# Fitting an antibody Fv to a DUF3006 domain-containing protein

How can one binder cover exposed hydrophobic side chains while accommodating the carboxylates beside them? This site on a DUF3006 domain-containing protein presents both, and shedding water benefits the first kind of group at a cost to the second. The structures and binding effects described here are all computed, and only experiments could confirm them.

Target sequence: MEIKVGQYYALESTEEGSTEVNIIKILPNKPNMLDVFVCTETLYIKDGQVCDLYTNDWVKDSIQREATESEIQLFKNTREKMSDLKSYGELVSSE

Starting Fv: VH: EVQLVQSGAEVKKPGSSVKVSCKASGGTFSYSVISWVRQAPGQGLEWMGGIFLYFGRINYAQKFQGRVTITADESTSTAYMELSSLRSEDTAVYYCARIEFTDDGTQSASWGQGTLVTVSS VL: NFMLTQPHSVSESPGKTVTISCTRSSGKISYYYVYWYQQRPGSAPTTVIYRNDKRPSGVPDRFSGSIDSSSNSASLTISGLKTEDEADYYCQSLRIDYLYGVFGGGTKLTVL

Modelled complex:
């Protein structure tokens, strides 16, 4: 599967009865990064609950599938919510 | 060619600690996952923990959590595993294993020669 | 936790083909990487299959690995058996972050 910057993918696992899903958006690689690795923004979901949205690097071959449309929408909604909170915080702080 | 050379055999008393070294040569050390695996006499392989050097991440098997510490020194290309509060059941051969990532998606895979740790009164 | 179950022993004649199974007790085997290791008596393990079905450099192509999602199992197949293949074989199910892996109990292969 060819991995493209700006596109959305997923990594899934099950550990000790807990299901984890990472929905990732591919970012441009850092300078001098091996092509086997990939920079991402990662939406971490545990047992169906959104836990975090943060930058994280992965091994490319750990990517299992393309994200679904609903997963992409969840990612975008979560990012927008966090961006709105950050913008509000910055305005309050700068005053 | 990638090689892993481990420190020599050790005889330890119960309650003490042991620190085993694993020196890598060849390849790029920072592109490695170093795992520690042990094998008691006549038994199978048991995963203890590992360090993914590129990402700076470490994890331990729950069985060893609190007793095992994995470290690495990038300047010497050496990984270490320390096991504390030793018991006779910890008598085993301890292996390091390396997965090195390459840009073409292949993996270099190697094992150290093993380090016998004997725990006896 | 989960277990990887391997047969305790298998035997086969030189020139024949053997398949060693590795069955995962819970969770989908396809969500993890399967590695296979060969260990001759008195020696350290060596990797013969990485990431389900790939061979490291220097491993003969008569060694092959596969995954069967319907039986939740992995298999190591060795064709054209040679007496030098007599060894213990271990499967490992390795998490996709490479920072956790469970070994099967091992299979003793005898080449008669």
């Amino acid at each position: 599967m060819e991995i493209k910057v700006g596109q959305y993918y997923a990594l899934e696992s099950t550990e000790e009865g807990s299901t984890e899903v990472n929905i990732i958006k591919i970012l441009p690689n850092k300078p001098n990064m091996l092509d086997v690795f990939v920079c991402t923004e990662t939406l971490y979901i545990k047992d169906g609950q959104v836990c975090d949205l943060y930058t994280n690097d992965w091994v490319k071959d750990s990517i299992q599938r393309e994200a679904t449309e609903s997963e992409i929408q969840l990612f975008k909604n979560t990012r927008e919510k966090m961006s709105d909170l950050k913008s509000y915080g910055e305005l309050v702080s700068s005053e | 060619e990638v090689q892993l050379v481990q420190s020599g055999a050790e005889v330890k008393k119960p309650g003490s600690s042991v620190k085993v070294s694993c020196k890598a040569s060849g390849g790029t050390f920072s592109y490695s996952v170093i795992s520690w695996v042990r094998q008691a006499p006549g038994q199978g392989l048991e995963w203890m923990g590992g360090i993914f050097l590129y990402f700076g991440r470490i994890n331990y098997a729950q069985k060893f959590q609190g007793r095992v510490t994995i470290t690495a020194d990038e300047s010497t290309s050496t990984a270490y595993m320390e096991l504390s509060s030793l018991r006779s059941e910890d008598t085993a051969v301890y292996y390091c294993a390396r997965i090195e990532f390459t840009d073409d998606g292949t993996q270099s895979a190697s094992w150290g020669q093993g380090t016998l740790v004997t725990v006896s009164s | 936790n989960f277990m990887l179950t391997q047969p305790h022993s298998v035997s086969e004649s030189p020139g024949k083909t053997v398949t060693i199974s590795c069955t995962r007790s819970s969770g989908k085997i396809s969500y993890y990487y399967v590695y296979w290791y060969q260990q001759r008596p008195g020696s350290a393990p060596t990797t013969v299959i990485y990431r389900n079905d790939k061979r490291p450099s220097g491993v003969p192509d008569r060694f092959s690995g596969s995954i069967d999602s319907s039986s939740n199992s992995a298999s190591l197949t060795i064709s054209g058996l040679k007496t030098e293949d007599e060894a213990d074989y271990y499967c490992q199910s390795l998490r996709i972050d490479y920072l956790y892996g469970v070994f099967g109990g091992g299979t003793k292969l005898t080449v008669l």

Binder residues carry the prefix VH or VL, and unprefixed residues belong to the target. Numbering runs sequentially along each chain rather than following an antibody scheme. Each trial modifies the current lead, initially the starting Fv, and is compared with it.

## The loops around Val36 and Asp61

Trial 1. Is the VH p.Arg57Tyr/VH p.Thr102Trp/VL p.Arg51Lys variant predicted to bind more strongly?

Prediction: No, it appears to bind far more weakly. In the current lead, VH Arg57 in CDR-H2 hydrogen-bonds to Asn56, VH Thr102 in CDR-H3 grazes Val36, and VL Arg51 in CDR-L2 forms a salt bridge with Asp61. The variant cannot be placed reliably on the target, so its contacts offer no explanation.

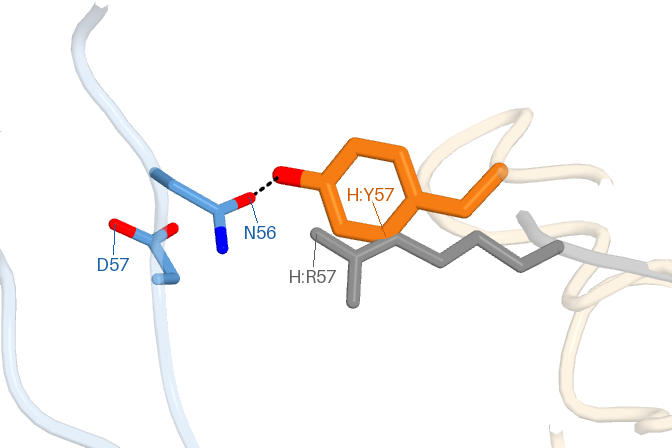
VH p.Arg57Tyr near Asn56 and Asp57, with the old side chain gray, the new one orange and target residues blue. Only one of the repeated predictions is pictured each time, with dashes for its possible hydrogen bonds; the text goes by what most predictions agree on, which may be fewer bonds.

Trial 2. Is VH p.Phe101Leu/VH p.Thr106Val/VL p.Tyr33Leu favourable or unfavourable for binding?

Prediction: Favourable, and it becomes the current lead. In CDR-H3, VH Leu101 still covers Val36, Phe37 and Val59, while VH Val106 gains packing and a backbone hydrogen bond with Asp61. In CDR-L1, VL Leu33 gives up tyrosine's bonds to the Asp61 and Ser62 backbones. The Fv shifts, perhaps settling better with smaller side chains, although VL Arg95 loses its salt bridge to Glu15.

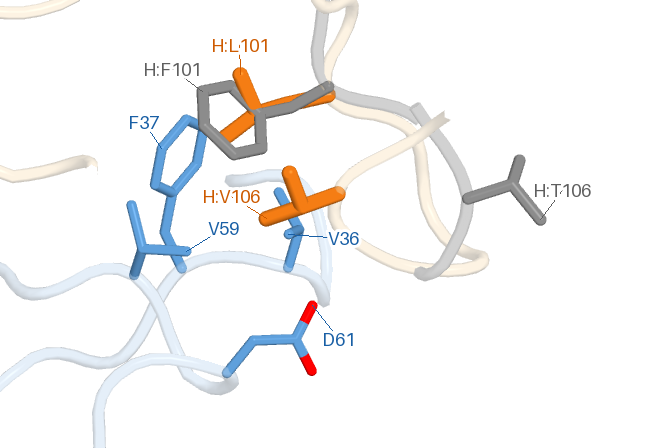
VH p.Phe101Leu/VH p.Thr106Val with Val36, Phe37, Val59 and Asp61.

## VL and the stretch from Leu11 to Glu20

Trial 3. True or false: VH p.Asp103Gly/VL p.Tyr31Met/VL p.Arg95Gln would favour binding.

Prediction: False; it would disfavour binding. VH Gly103 loses aspartate's hydrogen bond to the Asp35 backbone. VL Met31 keeps tyrosine's contacts with Gln64 but not Glu12, and VL Gln95 in CDR-L3 only brushes Leu11, where arginine rests. Thinner contact at all these positions may add up.

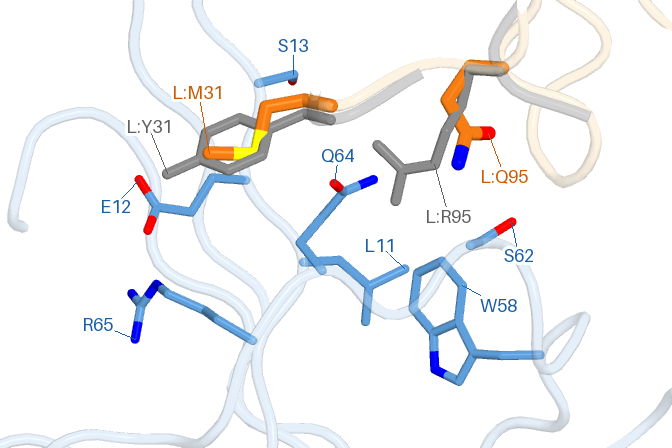
VL p.Arg95Gln/VL p.Tyr31Met near Leu11, Glu12, Ser62 and Gln64.

Trial 4. Does the VL p.Arg95Asn/VL p.Tyr98Lys/VL p.Leu99Val variant bind more tightly than the current lead?

Prediction: Yes, tighter binding is expected, and these CDR-L3 mutations are carried forward. VL Lys98 exchanges tyrosine's packing against Trp58 for salt bridges to Glu15 and Glu20. VL Asn95 trades contact with Leu11 for a hydrogen bond to Glu15, while VL position 99 stays out of steady contact. Giving the carboxylates complementary partners probably accounts for the gain.

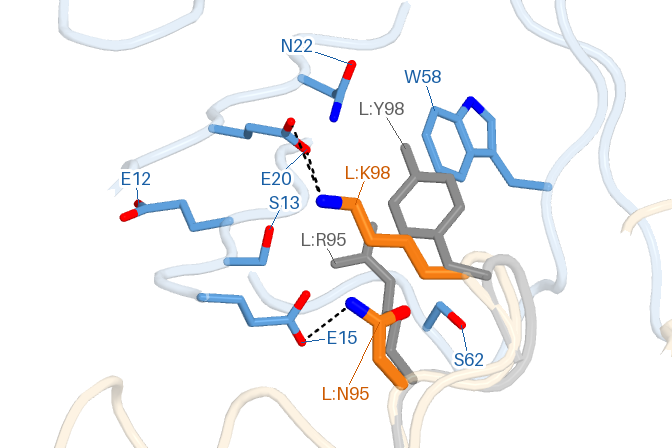
VL p.Arg95Asn/VL p.Tyr98Lys near Glu15, Glu20 and Trp58.

## The flanks of the interface

Trial 5. Does the VH p.Tyr54Met/VL p.Tyr31Leu/VL p.Arg51Tyr variant still hold onto the target as well?

Prediction: No, its modelled hold is much poorer. VH Met54 preserves contact with Phe37, but VL Leu31 loses Glu12 and the backbone hydrogen bond to Gln64. VL Tyr51 replaces the Asp61 salt bridge with a hydrogen bond, plausibly a poorer match for a charged partner.

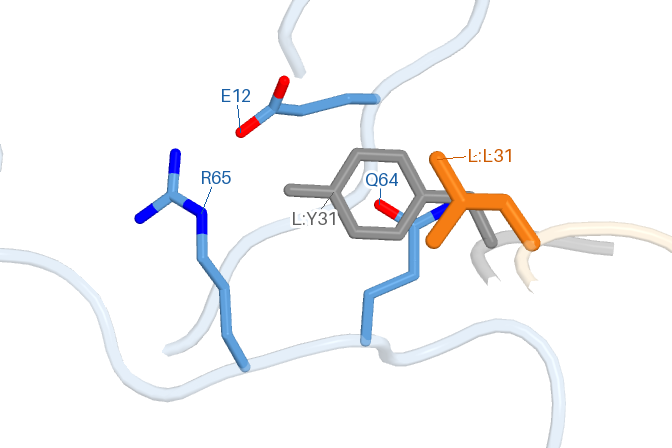
VL p.Tyr31Leu beside Glu12, Gln64 and Arg65.

Trial 6. Does VH p.Ser30Tyr/VH p.Ser108Pro/VL p.Gly101Ser sacrifice binding strength?

Prediction: No, computed strength improves, making this the current lead. None of these positions touches the target steadily, before or after. Elsewhere, VH Tyr54 gains a hydrogen bond to Asp57, VH Phe55 takes over Val59 from VH Phe52, and VL Phe2 reaches Glu15. Adding proline and removing glycine both restrict a backbone, so the benefit may come indirectly through loop shape.

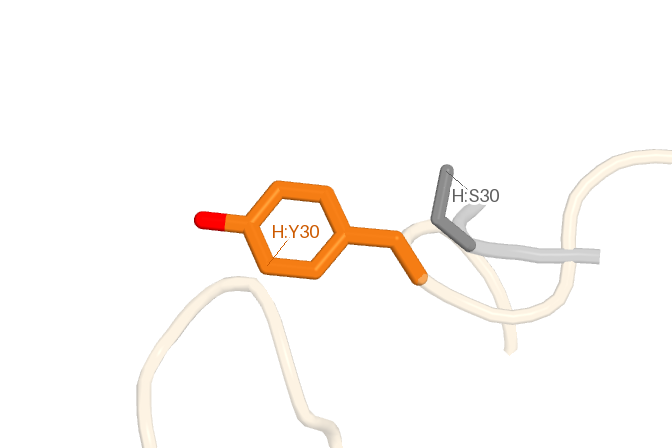
VH p.Ser30Tyr, with no target residue near enough to draw.

## The surface from Phe37 to Asp61

Trial 7. Is the VH p.Tyr54His/VH p.Phe55Glu/VL p.Gly27Gln variant predicted to bind more strongly?

Prediction: No, it appears much weaker. VH Phe55 lies against Phe37, Asp57, Trp58 and Val59, whereas glutamate scarcely reaches Phe37. VH His54 retains Phe37 but loses the bond to Asp57, and VL Gln27 adds packing against Thr14. A carboxylate seems ill suited to a hydrophobic patch with an acidic edge.

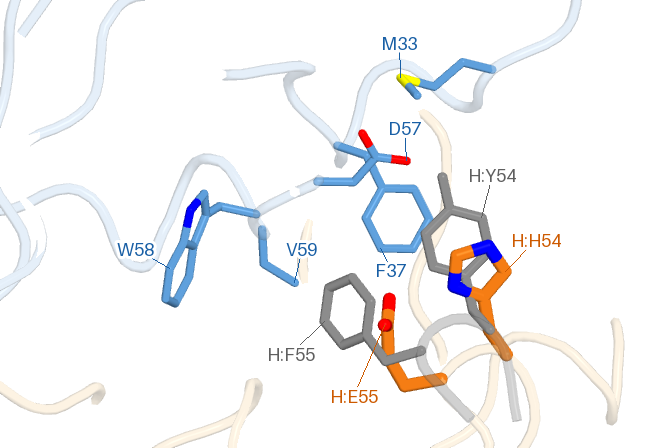
VH p.Phe55Glu/VH p.Tyr54His with Phe37, Asp57, Trp58 and Val59.

Trial 8. Is VH p.Thr28Ser/VH p.Leu101Phe/VL p.Asp97Pro favourable or unfavourable for binding?

Prediction: Strongly unfavourable. VH position 28 remains out of contact, and VH Phe101 meets the same residues as leucine. VL Pro97 loses aspartate's hydrogen bonds to Ser62 and the Val59 backbone. Proline may also distort CDR-L3, or the larger ring may displace VH, since VH Phe55 parts from Phe37 and Asp57.

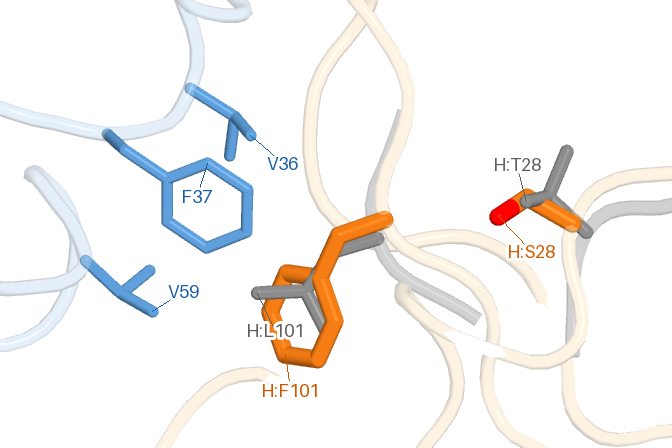
VH p.Leu101Phe/VH p.Thr28Ser, shown with Val36, Phe37 and Val59.

Trial 9. True or false: VH p.Val106Glu/VL p.Gly27Glu/VL p.Leu33Val would favour binding.

Prediction: False; binding would suffer. VH Glu106 loses valine's packing and backbone bond with Asp61, possibly through charge repulsion, and the shorter VL Val33 also leaves Asp61. VL Glu27 gains hydrogen bonds to Thr14, apparently too little compensation.

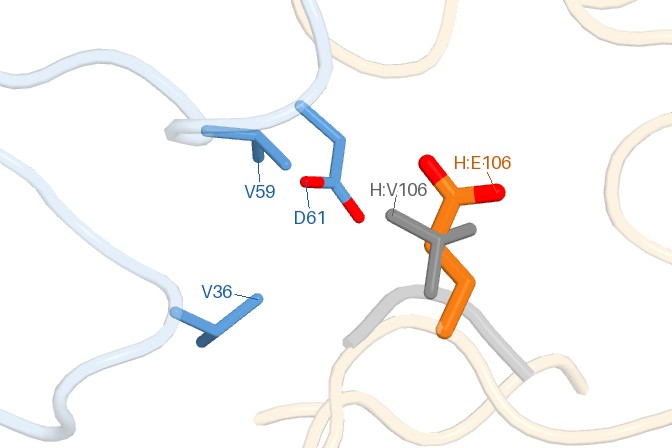
VH p.Val106Glu near Val36, Val59 and Asp61.

Trial 10. Does the VH p.Tyr54Phe/VH p.Phe55Arg/VL p.Asp97Lys variant bind more tightly than the current lead?

Prediction: No; binding is expected to be far weaker. The mutations remove the VH Tyr54 hydroxyl near Asp57, the VH Phe55 ring over the hydrophobic patch, and the VL Asp97 carboxylate near Val59 and Ser62. No dependable arrangement of the complex emerges, so a penalty for charge at VH position 55 remains a guess, consistent with trial 7.

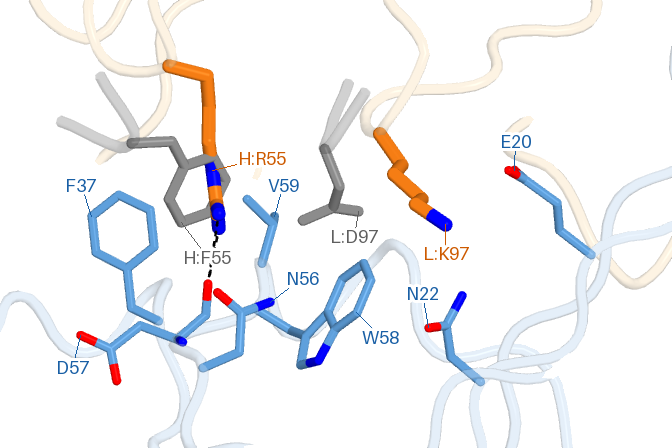
VH p.Phe55Arg/VL p.Asp97Lys with Phe37, Asp57, Trp58 and Val59.

## CDR-L3 between Glu15 and Trp58

Trial 11. Does the VH p.Gly105Met/VL p.Tyr32Arg/VL p.Lys98Tyr variant hold on as well as before?

Prediction: No, it is modelled to hold far less well. VL Tyr98 abandons the salt bridges to Glu15 and Glu20 for contact with Val59. VL Arg32 pairs with Glu15 but loses tyrosine's contacts with Ser13 and Thr14. VH Met105 settles against Val36 and Asp61, perhaps displacing VH Val106, which loses Asp61.

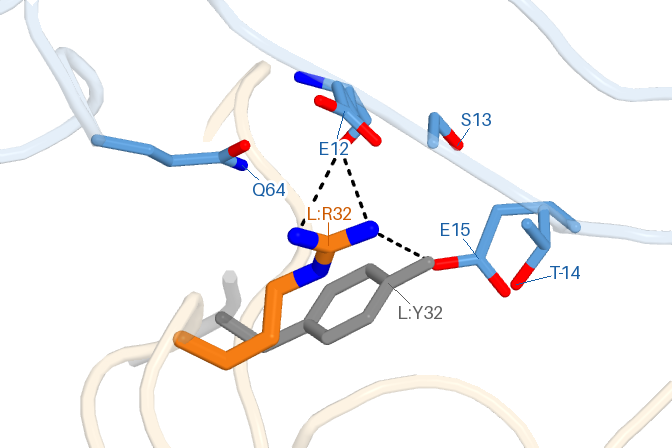
VL p.Tyr32Arg beside Glu12, Ser13, Thr14 and Glu15.

Trial 12. Does VH p.Phe29Leu/VL p.Lys98Tyr/VL p.Ser101Gly sacrifice binding strength?

Prediction: Yes, computed strength falls. VL Tyr98 again touches Val59 instead of the glutamates, while the other mutated positions make no steady contact in either form. The missing salt bridges are a likely cause, though restoring glycine could also loosen the loop.

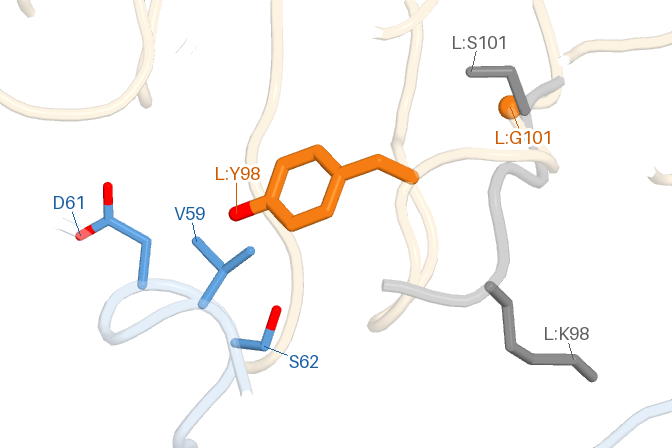
VL p.Lys98Tyr/VL p.Ser101Gly with Val59, Asp61 and Ser62, the old binder overlaid on the new pose.

Trial 13. Is the VL p.Tyr32Phe/VL p.Arg51Lys/VL p.Asp97Lys variant predicted to bind more strongly?

Prediction: No, it appears comparable, and the current lead stays. VL Phe32 keeps Ser13 but loses the hydrogen bonds to Thr14 and Glu15. VL Lys51 preserves the Asp61 salt bridge. VL Lys97 bonds to Asn56 and the Asp57 backbone instead of Val59 and Ser62, which may offset the losses.

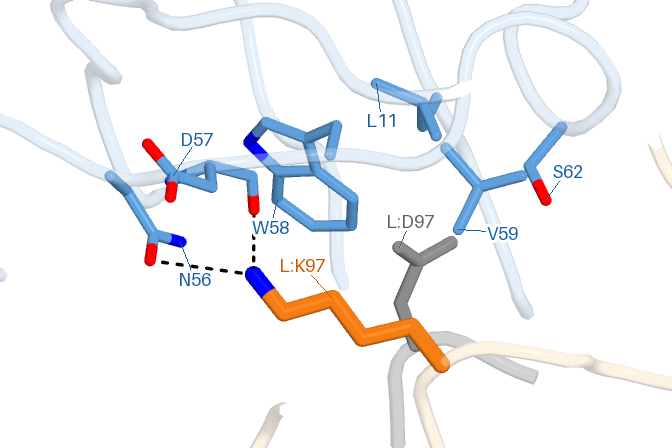
VL p.Asp97Lys among Asn56, Asp57, Trp58, Val59 and Ser62.

Trial 14. Is VH p.Tyr31Trp/VH p.Thr102Gly/VL p.Asp97Ser favourable or unfavourable for binding?

Prediction: Unfavourable by a wide margin. Yet VH Trp31 in CDR-H1 still meets Leu34 and Phe37, VH position 102 remains peripheral, and VL Ser97 keeps aspartate's hydrogen bonds. Some packing against Val59, Glu15 and Asp61 disappears, but the contacts do not explain so large a drop.

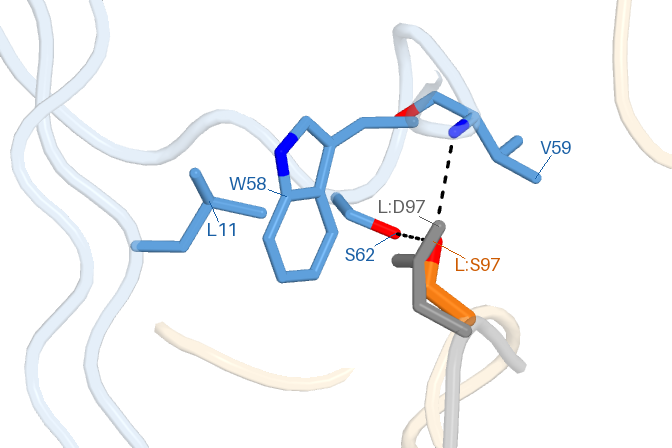
VL p.Asp97Ser with Leu11, Trp58, Val59 and Ser62.

## CDR-L1 and CDR-L3 along the acidic edge

Trial 15. True or false: VL p.Gly27Leu/VL p.Tyr31Phe/VL p.Tyr32Trp would favour binding.

Prediction: False; it would strongly disfavour binding. VL Leu27 gains packing against Ser13 and Thr14, and VL Phe31 retains Glu12 and Gln64. VL Trp32, however, only skims Glu15, losing tyrosine's packing and hydrogen bonds from Ser13 to Glu15. The larger ring may not fit there.

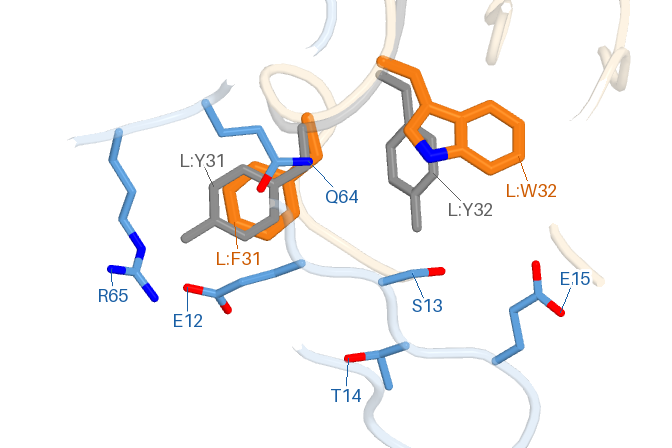
VL p.Tyr31Phe/VL p.Tyr32Trp near Glu12, Ser13, Thr14, Glu15 and Gln64.

Trial 16. Does the VH p.Val106Ile/VL p.Leu33Tyr/VL p.Lys98Tyr variant bind more tightly than the current lead?

Prediction: No; weaker binding is expected. VH Ile106 loses Asp61, although VL Tyr33 maintains its own contact there. VL Tyr98 rests against Trp58 and hydrogen-bonds to Glu20 and Asn22, but these neutral contacts may be worth less than lysine's salt bridges.

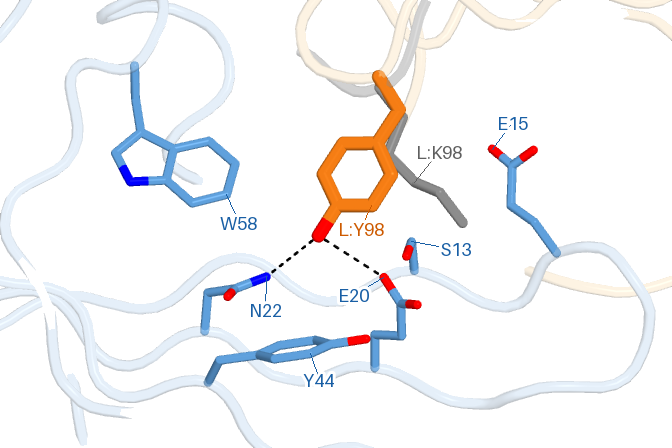
VL p.Lys98Tyr with Glu15, Glu20, Asn22 and Trp58.

Trial 17. Does the VH p.Tyr31Asn/VL p.Tyr31Phe/VL p.Asn95Asp variant still hold onto the target as well?

Prediction: No, its modelled hold weakens. VH Asn31 keeps Leu34 and Phe37, and VL Phe31 keeps Glu12 and Gln64. VL Asp95 puts a negative charge beside Glu15, where asparagine offers a hydrogen bond, so repulsion is the likeliest explanation.

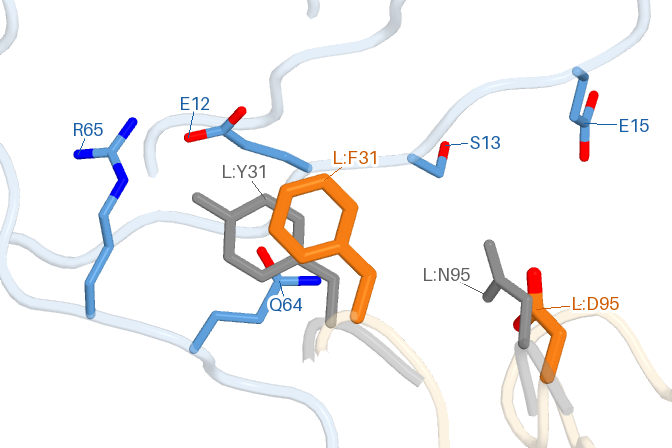
VL p.Tyr31Phe/VL p.Asn95Asp near Glu12, Glu15 and Gln64.

Trial 18. Does VH p.Asp104Glu/VL p.Asn52His/VL p.Lys98Tyr sacrifice binding strength?

Prediction: Yes, computed strength is lost. VH position 104 and VL position 52 lack steady target contact before and after. VL Tyr98 lies against Trp58 and forfeits the salt bridges, again suggesting that Glu15 and Glu20 prefer a positive partner.

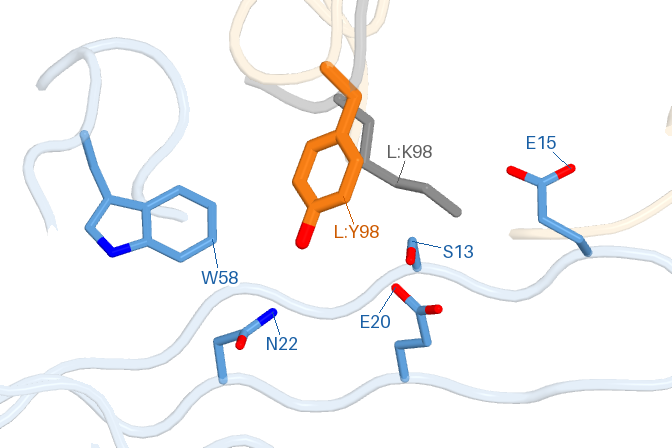
VL p.Lys98Tyr beside Glu15, Glu20 and Trp58.

## The whole interface

Which design is best overall? It is the lead from trial 6, which carries the mutations of trials 2, 4 and 6. Its interface is confidently modelled, and it is predicted to bind far better than the starting Fv.

Final Fv: VH: EVQLVQSGAEVKKPGSSVKVSCKASGGTFYYSVISWVRQAPGQGLEWMGGIFLYFGRINYAQKFQGRVTITADESTSTAYMELSSLRSEDTAVYYCARIELTDDGVQPASWGQGTLVTVSS VL: NFMLTQPHSVSESPGKTVTISCTRSSGKISYYLVYWYQQRPGSAPTTVIYRNDKRPSGVPDRFSGSIDSSSNSASLTISGLKTEDEADYYCQSLNIDKVYSVFGGGTKLTVL

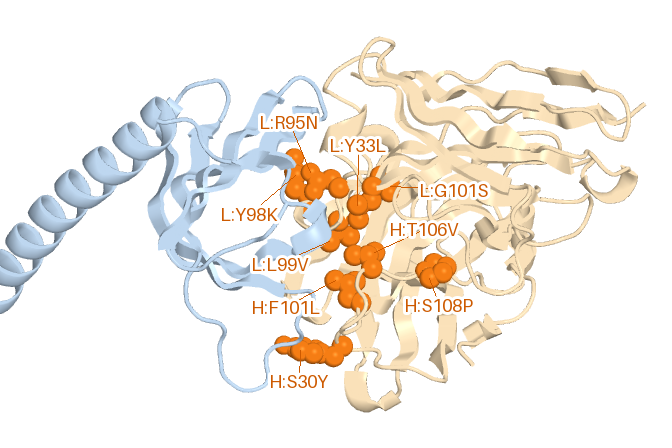
The final complex, with the target pale blue, the binder pale orange and side chains that differ from the start as orange spheres.

What does this target want from a binder? Because the mutations come in groups, preferences at single positions are inferences. Over Val36, Phe37, Trp58 and Val59, the predictions favour hydrophobic cover from VH Phe55 and VH Leu101, supported by VH Tyr31, VH Phe52 and VH Tyr54. Around Asp61, they favour compact VH Val106, VL Leu33 and a positive side chain at VL position 51.

Along the acidic edge, they favour lysine at VL position 98 for Glu15 and Glu20, a neutral hydrogen-bond donor at VL position 95, and tyrosine-sized rings at VL positions 31 and 32. VL position 97 appears to accept different polar partners for the stretch around Trp58.

The predictions argue against charge at VH position 55, acids at VH position 106 or VL position 95, proline at VL position 97, tryptophan at VL position 32, and exchanging the salt bridges of VL Lys98 for aromatic packing.